# A nanobody against a Nitrobacter OmpA-like domain

The surface this nanobody covers is a stretch of helix and a neighbouring strand, where hydrophobic side chains lie among charged ones. It belongs to an OmpA-like domain-containing protein from an unclassified Nitrobacter. All structures and binding effects here are computed, not measured.

Target sequence: MAALLKSNPTLKIFIIGHTDGKGEFEYNIKLSGKRATAVAIVLTKDHEISAARIITRGLGPLAPVATNRTEDGREKNRRVELVEQ

Starting nanobody: QVQLVESGGGLAKPGGSLRLSCVATGTPIILYNAGWYRQAPGKDRELVAEIDLVDKTKYADSVKGRFTISRDDAKNAVYLQMSDLKSEDTAVYYCNIGPKFRLRPGSRLDDYWGQGTRVTVSS

The two are predicted to dock like this:
Amino acid sequence: MAALLKSNPTLKIFIIGHTDGKGEFEYNIKLSGKRATAVAIVLTKDHEISAARIITRGLGPLAPVATNRTEDGREKNRRVELVEQ
Amino acid sequence: QVQLVESGGGLAKPGGSLRLSCVATGTPIILYNAGWYRQAPGKDRELVAEIDLVDKTKYADSVKGRFTISRDDAKNAVYLQMSDLKSEDTAVYYCNIGPKFRLRPGSRLDDYWGQGTRVTVSS
Repeated sequence: MAALLKSNPTLKIFIIGHTDGKGEFEYNIKLSGKRATAVAIVLTKDHEISAARIITRGLGPLAPVATNRTEDGREKNRRVELVEQ
Repeated sequence: QVQLVESGGGLAKPGGSLRLSCVATGTPIILYNAGWYRQAPGKDRELVAEIDLVDKTKYADSVKGRFTISRDDAKNAVYLQMSDLKSEDTAVYYCNIGPKFRLRPGSRLDDYWGQGTRVTVSS
């Protein structure tokens, strides 16, 4: 991801954090937001990507990509997505 | 290259205290859950304490009320405050960091382990 952002200097992204469906909703909102900001910090500090090119959000469990009924599905939901604006 | 370096181990008497430190280089710990594990001679490595990205903690039953894990993301460090030490706490203590999420797209984030610091509790 960092290389793509460097080779395309006008590219802007969303960084969107997610959790699985286990646990308290408000905890999952906080956790997913922290995951997103942690990834953004790595991109800005360690890869010199401008903070102006990045928007972070935490969605908690609200956007699953797999079932939360199995551990395999939950593992797929525990993710941070980098998405073109 | 990622490295975890533990310090603060040594010899203590029963009832004493030690503070373990783990400093990471090569990766920012803000991405990871962090934890302390220990291994006594002839035994399997066991979880002692873990702390997540929002400072939620877990402890082994044998150390609850006596040990406290903390993290300092700005110093890239994880700590274990050990109080009321007992002979059964004698072990090599290992720092661990590991992610609980995947990047999409992106490379897998790996788990990392330190080399260990020895704690000996004897009268």

Numbering runs sequentially along each chain, without an antibody scheme. CDR1 and CDR2 lie along the target's helical surface from Y27 to V42, while CDR3 pairs its backbone with the target's R78 to L82. Substitutions are always in the binder, and the starting design is the initial running best.

## L53→E, F101→Y and R102→I

Binder L53 rests against target K34 and R35, and F101 against target R35, V39, R78 and V80. Binder R102 forms a salt bridge with target E75 and backbone hydrogen bonds with R78 and V80. The mutant scores far below the start, with no reliable pose. Isoleucine cannot make that salt bridge, but any of the substitutions could be responsible.

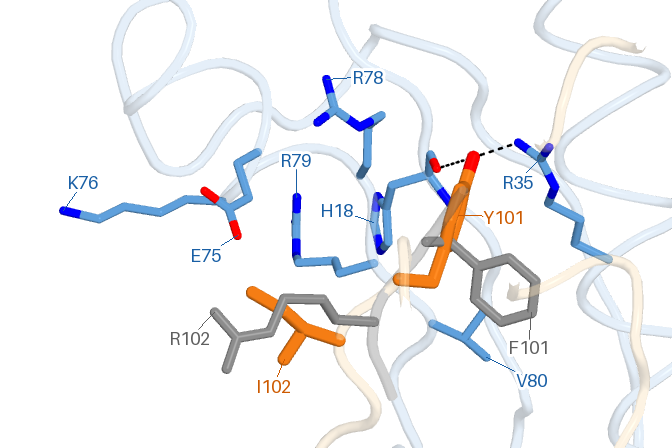
F101→Y and R102→I near target R35, E75 and V80, with old side chains gray, new ones orange and target residues blue. Here and below, any dashes link polar atoms that lie close in one sampled model; only those that persist from model to model count as bonds in the text.

## K56→R, F101→Y and R102→I

The same CDR3 pair now accompanies a change at K56, which leans on target Y27. Binding is predicted to weaken sharply, and the pose is again uncertain. Suspicion falls on the shared pair.

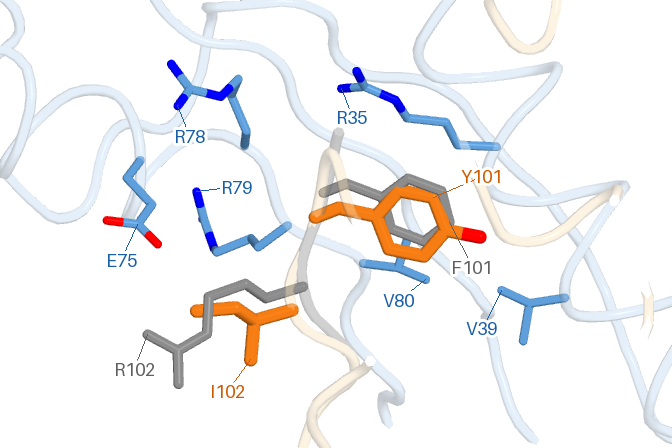
F101→Y and R102→I beside target V39, E75 and R78.

## V54→I, F101→Y and L103→I

Binder V54 touches target Y27, K30 and K34, L103 touches target V39 and V80, and F101 lies between helix and strand. This mutant scores above the start and becomes the running best.

I54 additionally reaches target L31, perhaps filling space that valine leaves empty. Y101 gives up target V39, and I103 keeps only V39. Binder I30 gains target I41, while P105 loses target L82. Credit cannot be divided, but Y101 is tolerated here, pointing to R102→I in the earlier losses.

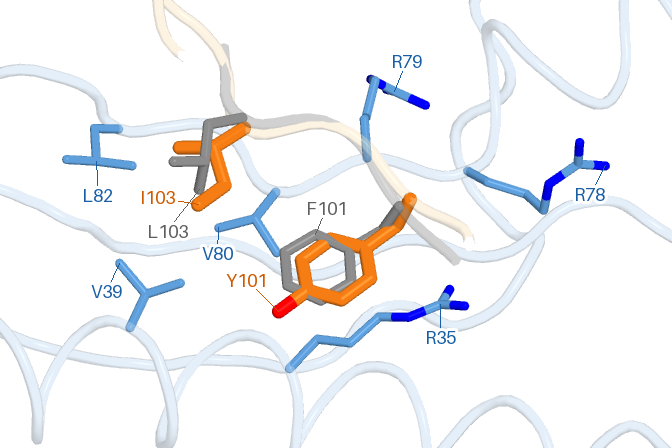
F101→Y and L103→I among target R35, V39 and V80.

## I30→A, K100→R, R104→G and P105→T

Binder I30 contacts target K34, A38 and I41, and P105 contacts target M1. Backbone hydrogen bonds join K100 to target R35 and R78, and R104 to target V80 and L82. The set is predicted to weaken binding.

A30 only grazes target A38, and T105 finds no steady partner. R100 keeps just the bond to R78, and G104 just that to V80. Binder P28 loses target V42, and R102 its salt bridge. Less packing and a floppier loop are plausible causes.

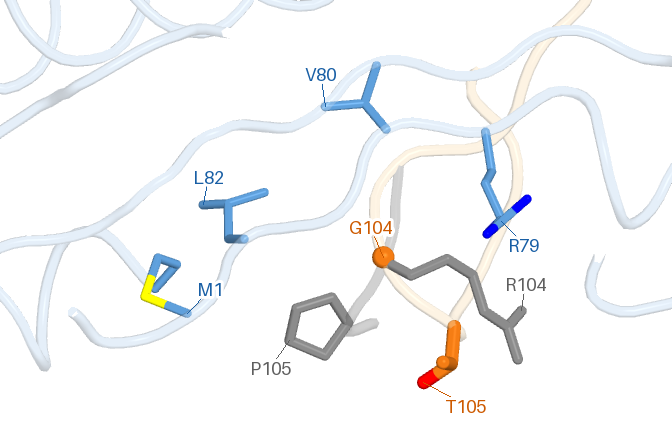
R104→G and P105→T beside target M1, V80 and L82.

## N33→T, K56→R and R102→I

Binder N33 has no steady target partner, K56 meets target Y27, and R102 pairs with target E75. The result scores far below the running best and cannot be placed confidently. R102→I is common to every loss of pose so far, making it the likeliest cause.

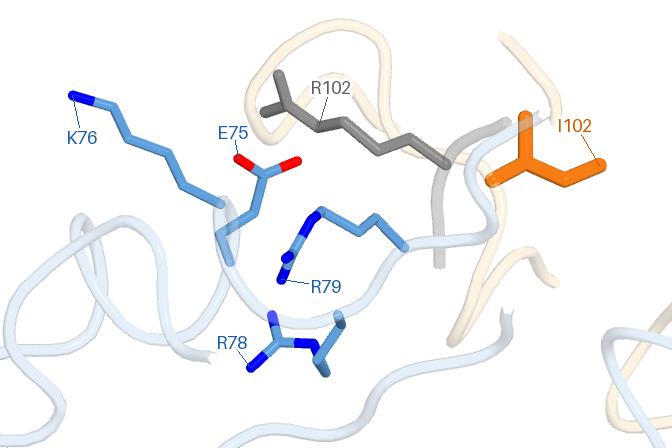
R102→I, laid onto the running best's pose, near target E75 and R78.

## P28→I, L53→I, Y101→L and R102→Y

Binder P28 sits on target V42, L53 on target K34 and R35, and Y101 on target R35, R78 and V80, next to the R102 salt bridge. Predicted binding falls steeply, leaving no trustworthy pose. Tyrosine also lacks arginine's charge, though the other substitutions may contribute.

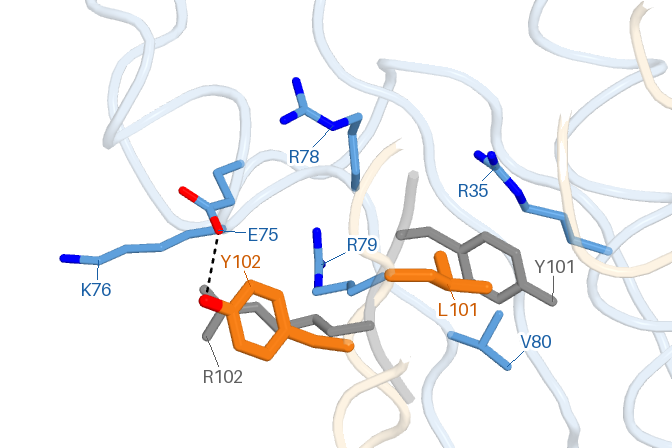
R102→Y and Y101→L near target R35, E75 and V80.

## P28→K, Y101→W and R104→Y

Binder P28 touches target V42, Y101 spans helix and strand, and R104 bonds through its backbone to target V80 and L82. The mutant scores far below the running best.

Yet K28 adds a salt bridge to target D46, W101 adds target V39, and Y104 touches target R79 while keeping the backbone bonds. These contacts do not explain the drop: more contacts need not mean a better design.

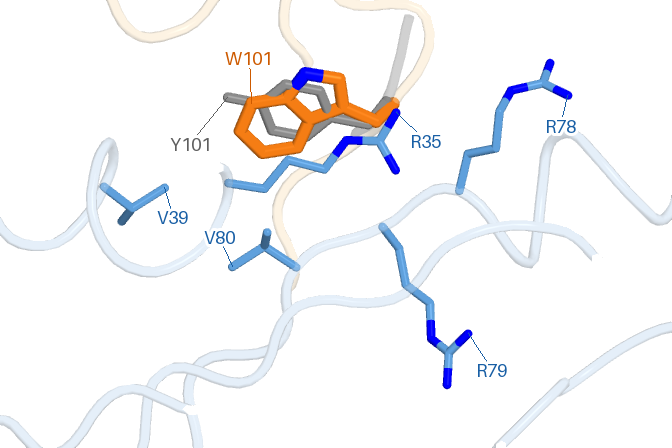
Y101→W among target R35, V39, R78 and V80.

## P28→Y, N33→T, L53→E and K56→F

Binder P28 covers target V42, N33 has no steady contact, L53 meets target K34 and R35, and K56 meets target Y27. Together the substitutions are predicted to strengthen binding, and all enter the running best.

Y28 keeps V42 and hydrogen-bonds to target D46. E53 forms a salt bridge with target R35, touches target L31 and makes a backbone hydrogen bond to K34. F56 lies against Y27, T33 brushes R35, and P105 regains target L82. An acid beside this basic patch and a ring against tyrosine both make chemical sense, although neither is tested alone.

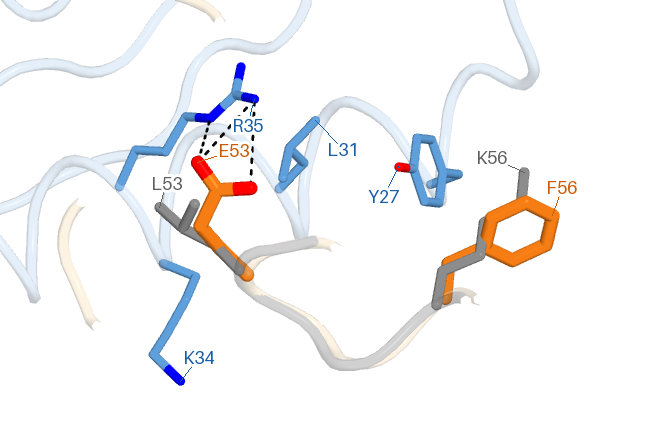
L53→E and K56→F facing target Y27, L31, K34 and R35.

## Y28→A, D55→N, Y101→F and D111→N

Binder Y28 engages target V42 and D46, and Y101 target R35, R78 and V80. Neither aspartate has a steady target contact. The score lands far below the running best.

A28 scarcely reaches its partners, while F101 keeps the same ones. E53 loses its packing against target L31 and R35, and F56 loses target Y27, though K100 gains a backbone bond to R35. Weaker packing along the helix may be responsible, as may removing acids from a binder facing a basic surface.

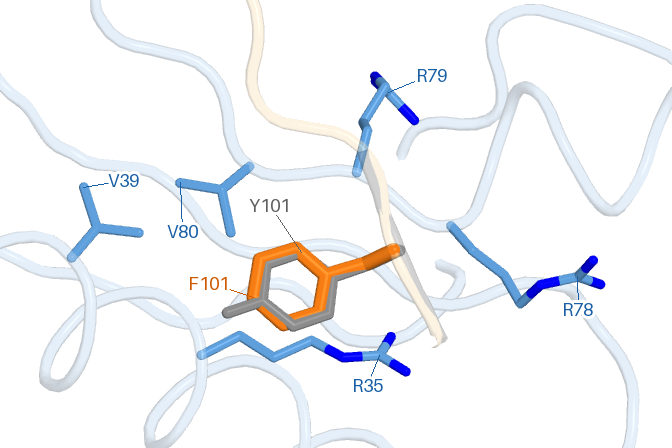
Y101→F beside target R35, R78 and V80.

## I30→Y, I54→N, R102→L and P105→V

Binder I30 contacts target A38 and I41, and I54 target Y27, K30, L31 and K34. R102 pairs with target E75, and P105 touches target M1 and L82. A large weakening of binding is predicted, with no dependable pose. Besides removing the salt bridge, this set puts a polar amide into a greasy contact, which probably costs packing.

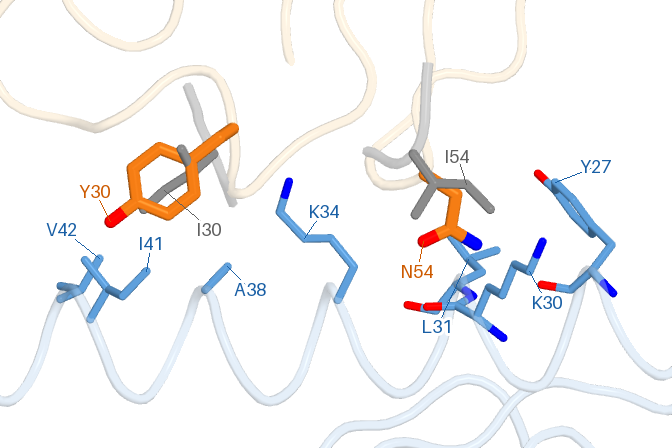
I54→N and I30→Y, laid onto the running best's pose, near target Y27, L31, A38 and I41.

## L31→V, F56→G, I103→Y and R104→K

Binder L31 nestles against target A38, V39 and V42, and I103 also touches V39. F56 covers target Y27, and R104 pairs with the strand. This combination scores far below the running best, its position unresolved. R102 remains, so keeping it is not enough. Shrinking residues 31 and 56 may strip packing, and Y103 may crowd V39.

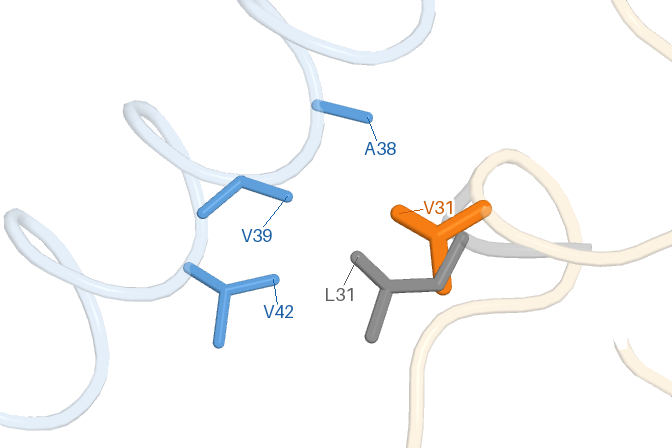
L31→V, laid onto the running best's pose, facing target A38, V39 and V42.

## Y28→N, D52→V, R102→W and I103→V

Binder Y28 hydrogen-bonds to target D46, and D52 to target Y27. R102 pairs with target E75, and I103 touches target V39. Predicted binding is much weaker, and no convincing pose emerges. Valine cannot replace aspartate's hydrogen bond, nor tryptophan arginine's charge, so polar anchors are probably lost on both sides.

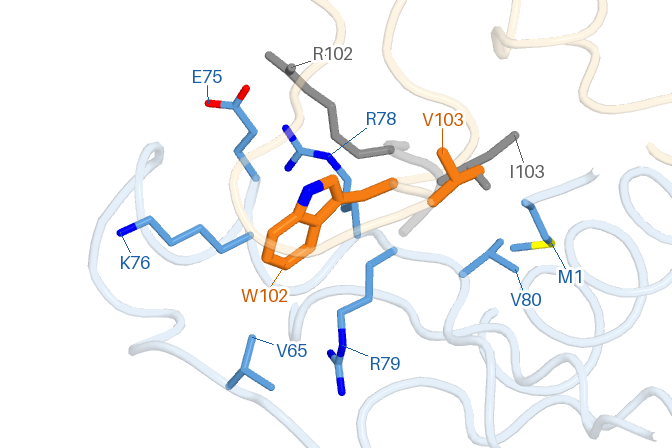
R102→W and I103→V near target E75, R78 and V80.

## Y28→I, D52→G, E53→I and Y101→P

Binder Y28, D52 and E53 make polar contacts with target D46, Y27 and R35 respectively, while Y101 lies against target R35, R78 and V80. The mutant scores far below the running best, without a settled pose. None of the new side chains can hydrogen-bond, and proline may distort the adjoining strand pairing.

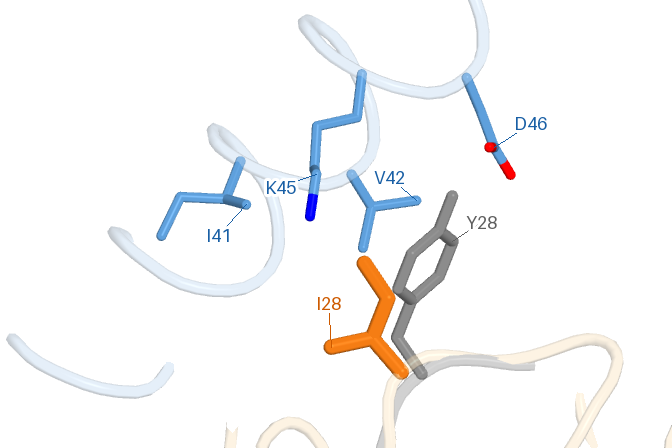
Y28→I, laid onto the running best's pose, near target V42 and D46.

## Y28→Q, D52→I and K100→Y

Binder Y28 meets target V42 and D46, D52 bonds to target Y27, and K100 makes a backbone bond to target R78. These changes are predicted to weaken binding greatly, and the pose is uncertain. Every mutant lacking D52 loses its pose, but each also replaces Y28, so their effects cannot be separated.

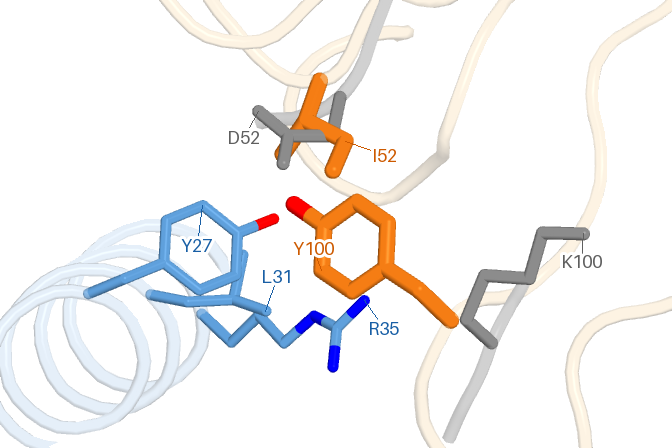
K100→Y and D52→I, laid onto the running best's pose, near target Y27, L31 and R35.

## L31→Y, F56→M, Y101→F and R102→Y

Binder L31 fits against target A38, V39 and V42, F56 against target Y27, and Y101 against the strand, beside R102 and its partner, target E75. The design scores far below the running best and has no credible placement. The charge at 102 is gone again, and tyrosine may be too bulky at 31.

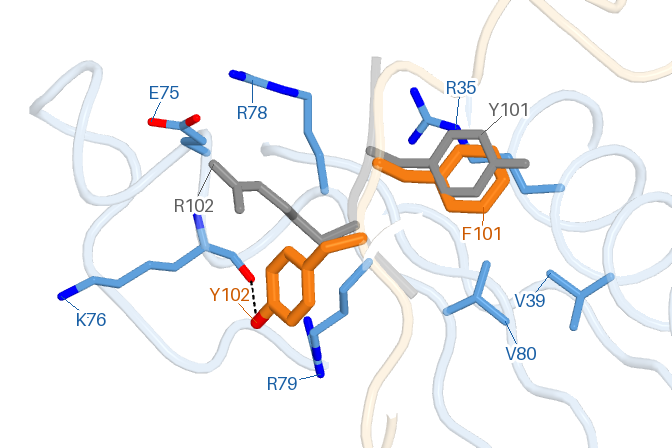
R102→Y and Y101→F near target R35, E75 and V80.

## I30→L, E53→L, Y101→Q and I103→L

Binder I30 touches target A38 and I41, E53 and Y101 both meet target R35, and I103 touches target V39. Binding is predicted to be far weaker, with no reliable pose. Leucines at 53 and 103 are present in the starting design, so losing the ring at 101 is a reasonable suspect, alongside the lost salt bridge and the reshaped residue 30.

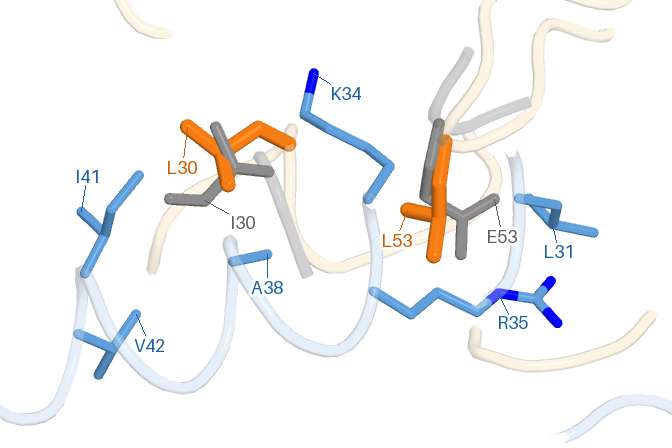
E53→L and I30→L, laid onto the running best's pose, near target R35, A38 and I41.

## The resulting design

The best design overall carries P28→Y, N33→T, L53→E, V54→I, K56→F, F101→Y and L103→I. It scores far above the start, and its modelled interface is confident.

Final nanobody: QVQLVESGGGLAKPGGSLRLSCVATGTYIILYTAGWYRQAPGKDRELVAEIDEIDFTKYADSVKGRFTISRDDAKNAVYLQMSDLKSEDTAVYYCNIGPKYRIRPGSRLDDYWGQGTRVTVSS

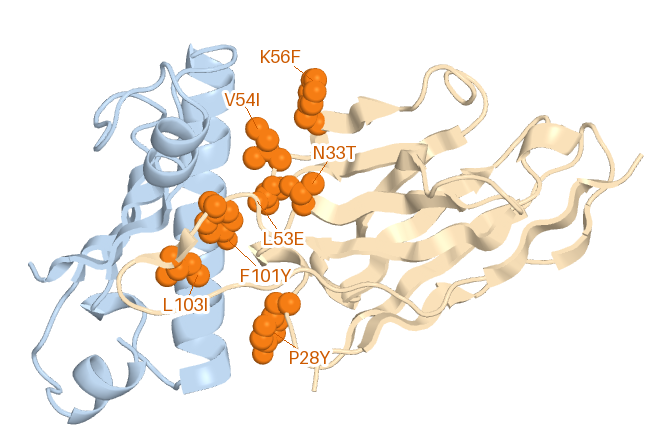
The whole final complex, with the target pale blue, the binder pale orange and side chains that differ from the start as orange spheres.

## What this target wants

Because substitutions always come in groups, these preferences are inferences. Along the target's strand, the predictions favor backbone pairing from binder 102 and 104, with arginine at 102 reaching target E75. Every mutant replacing that arginine loses its pose. They also favor tyrosine at binder 101, isoleucine at 103 against target V39, and proline at 105 against target M1 and L82.

Along the helix, they favor aliphatic side chains at binder 30, 31 and 54, and phenylalanine at 56 against target Y27. Polar anchors complete the fit: binder Y28 to target D46, D52 to target Y27, and E53 to target R35.

The predictions argue against uncharged residues at 102, losing the ring at 101, shrinking the hydrophobic contacts, and trading the polar anchors for side chains that cannot hydrogen-bond.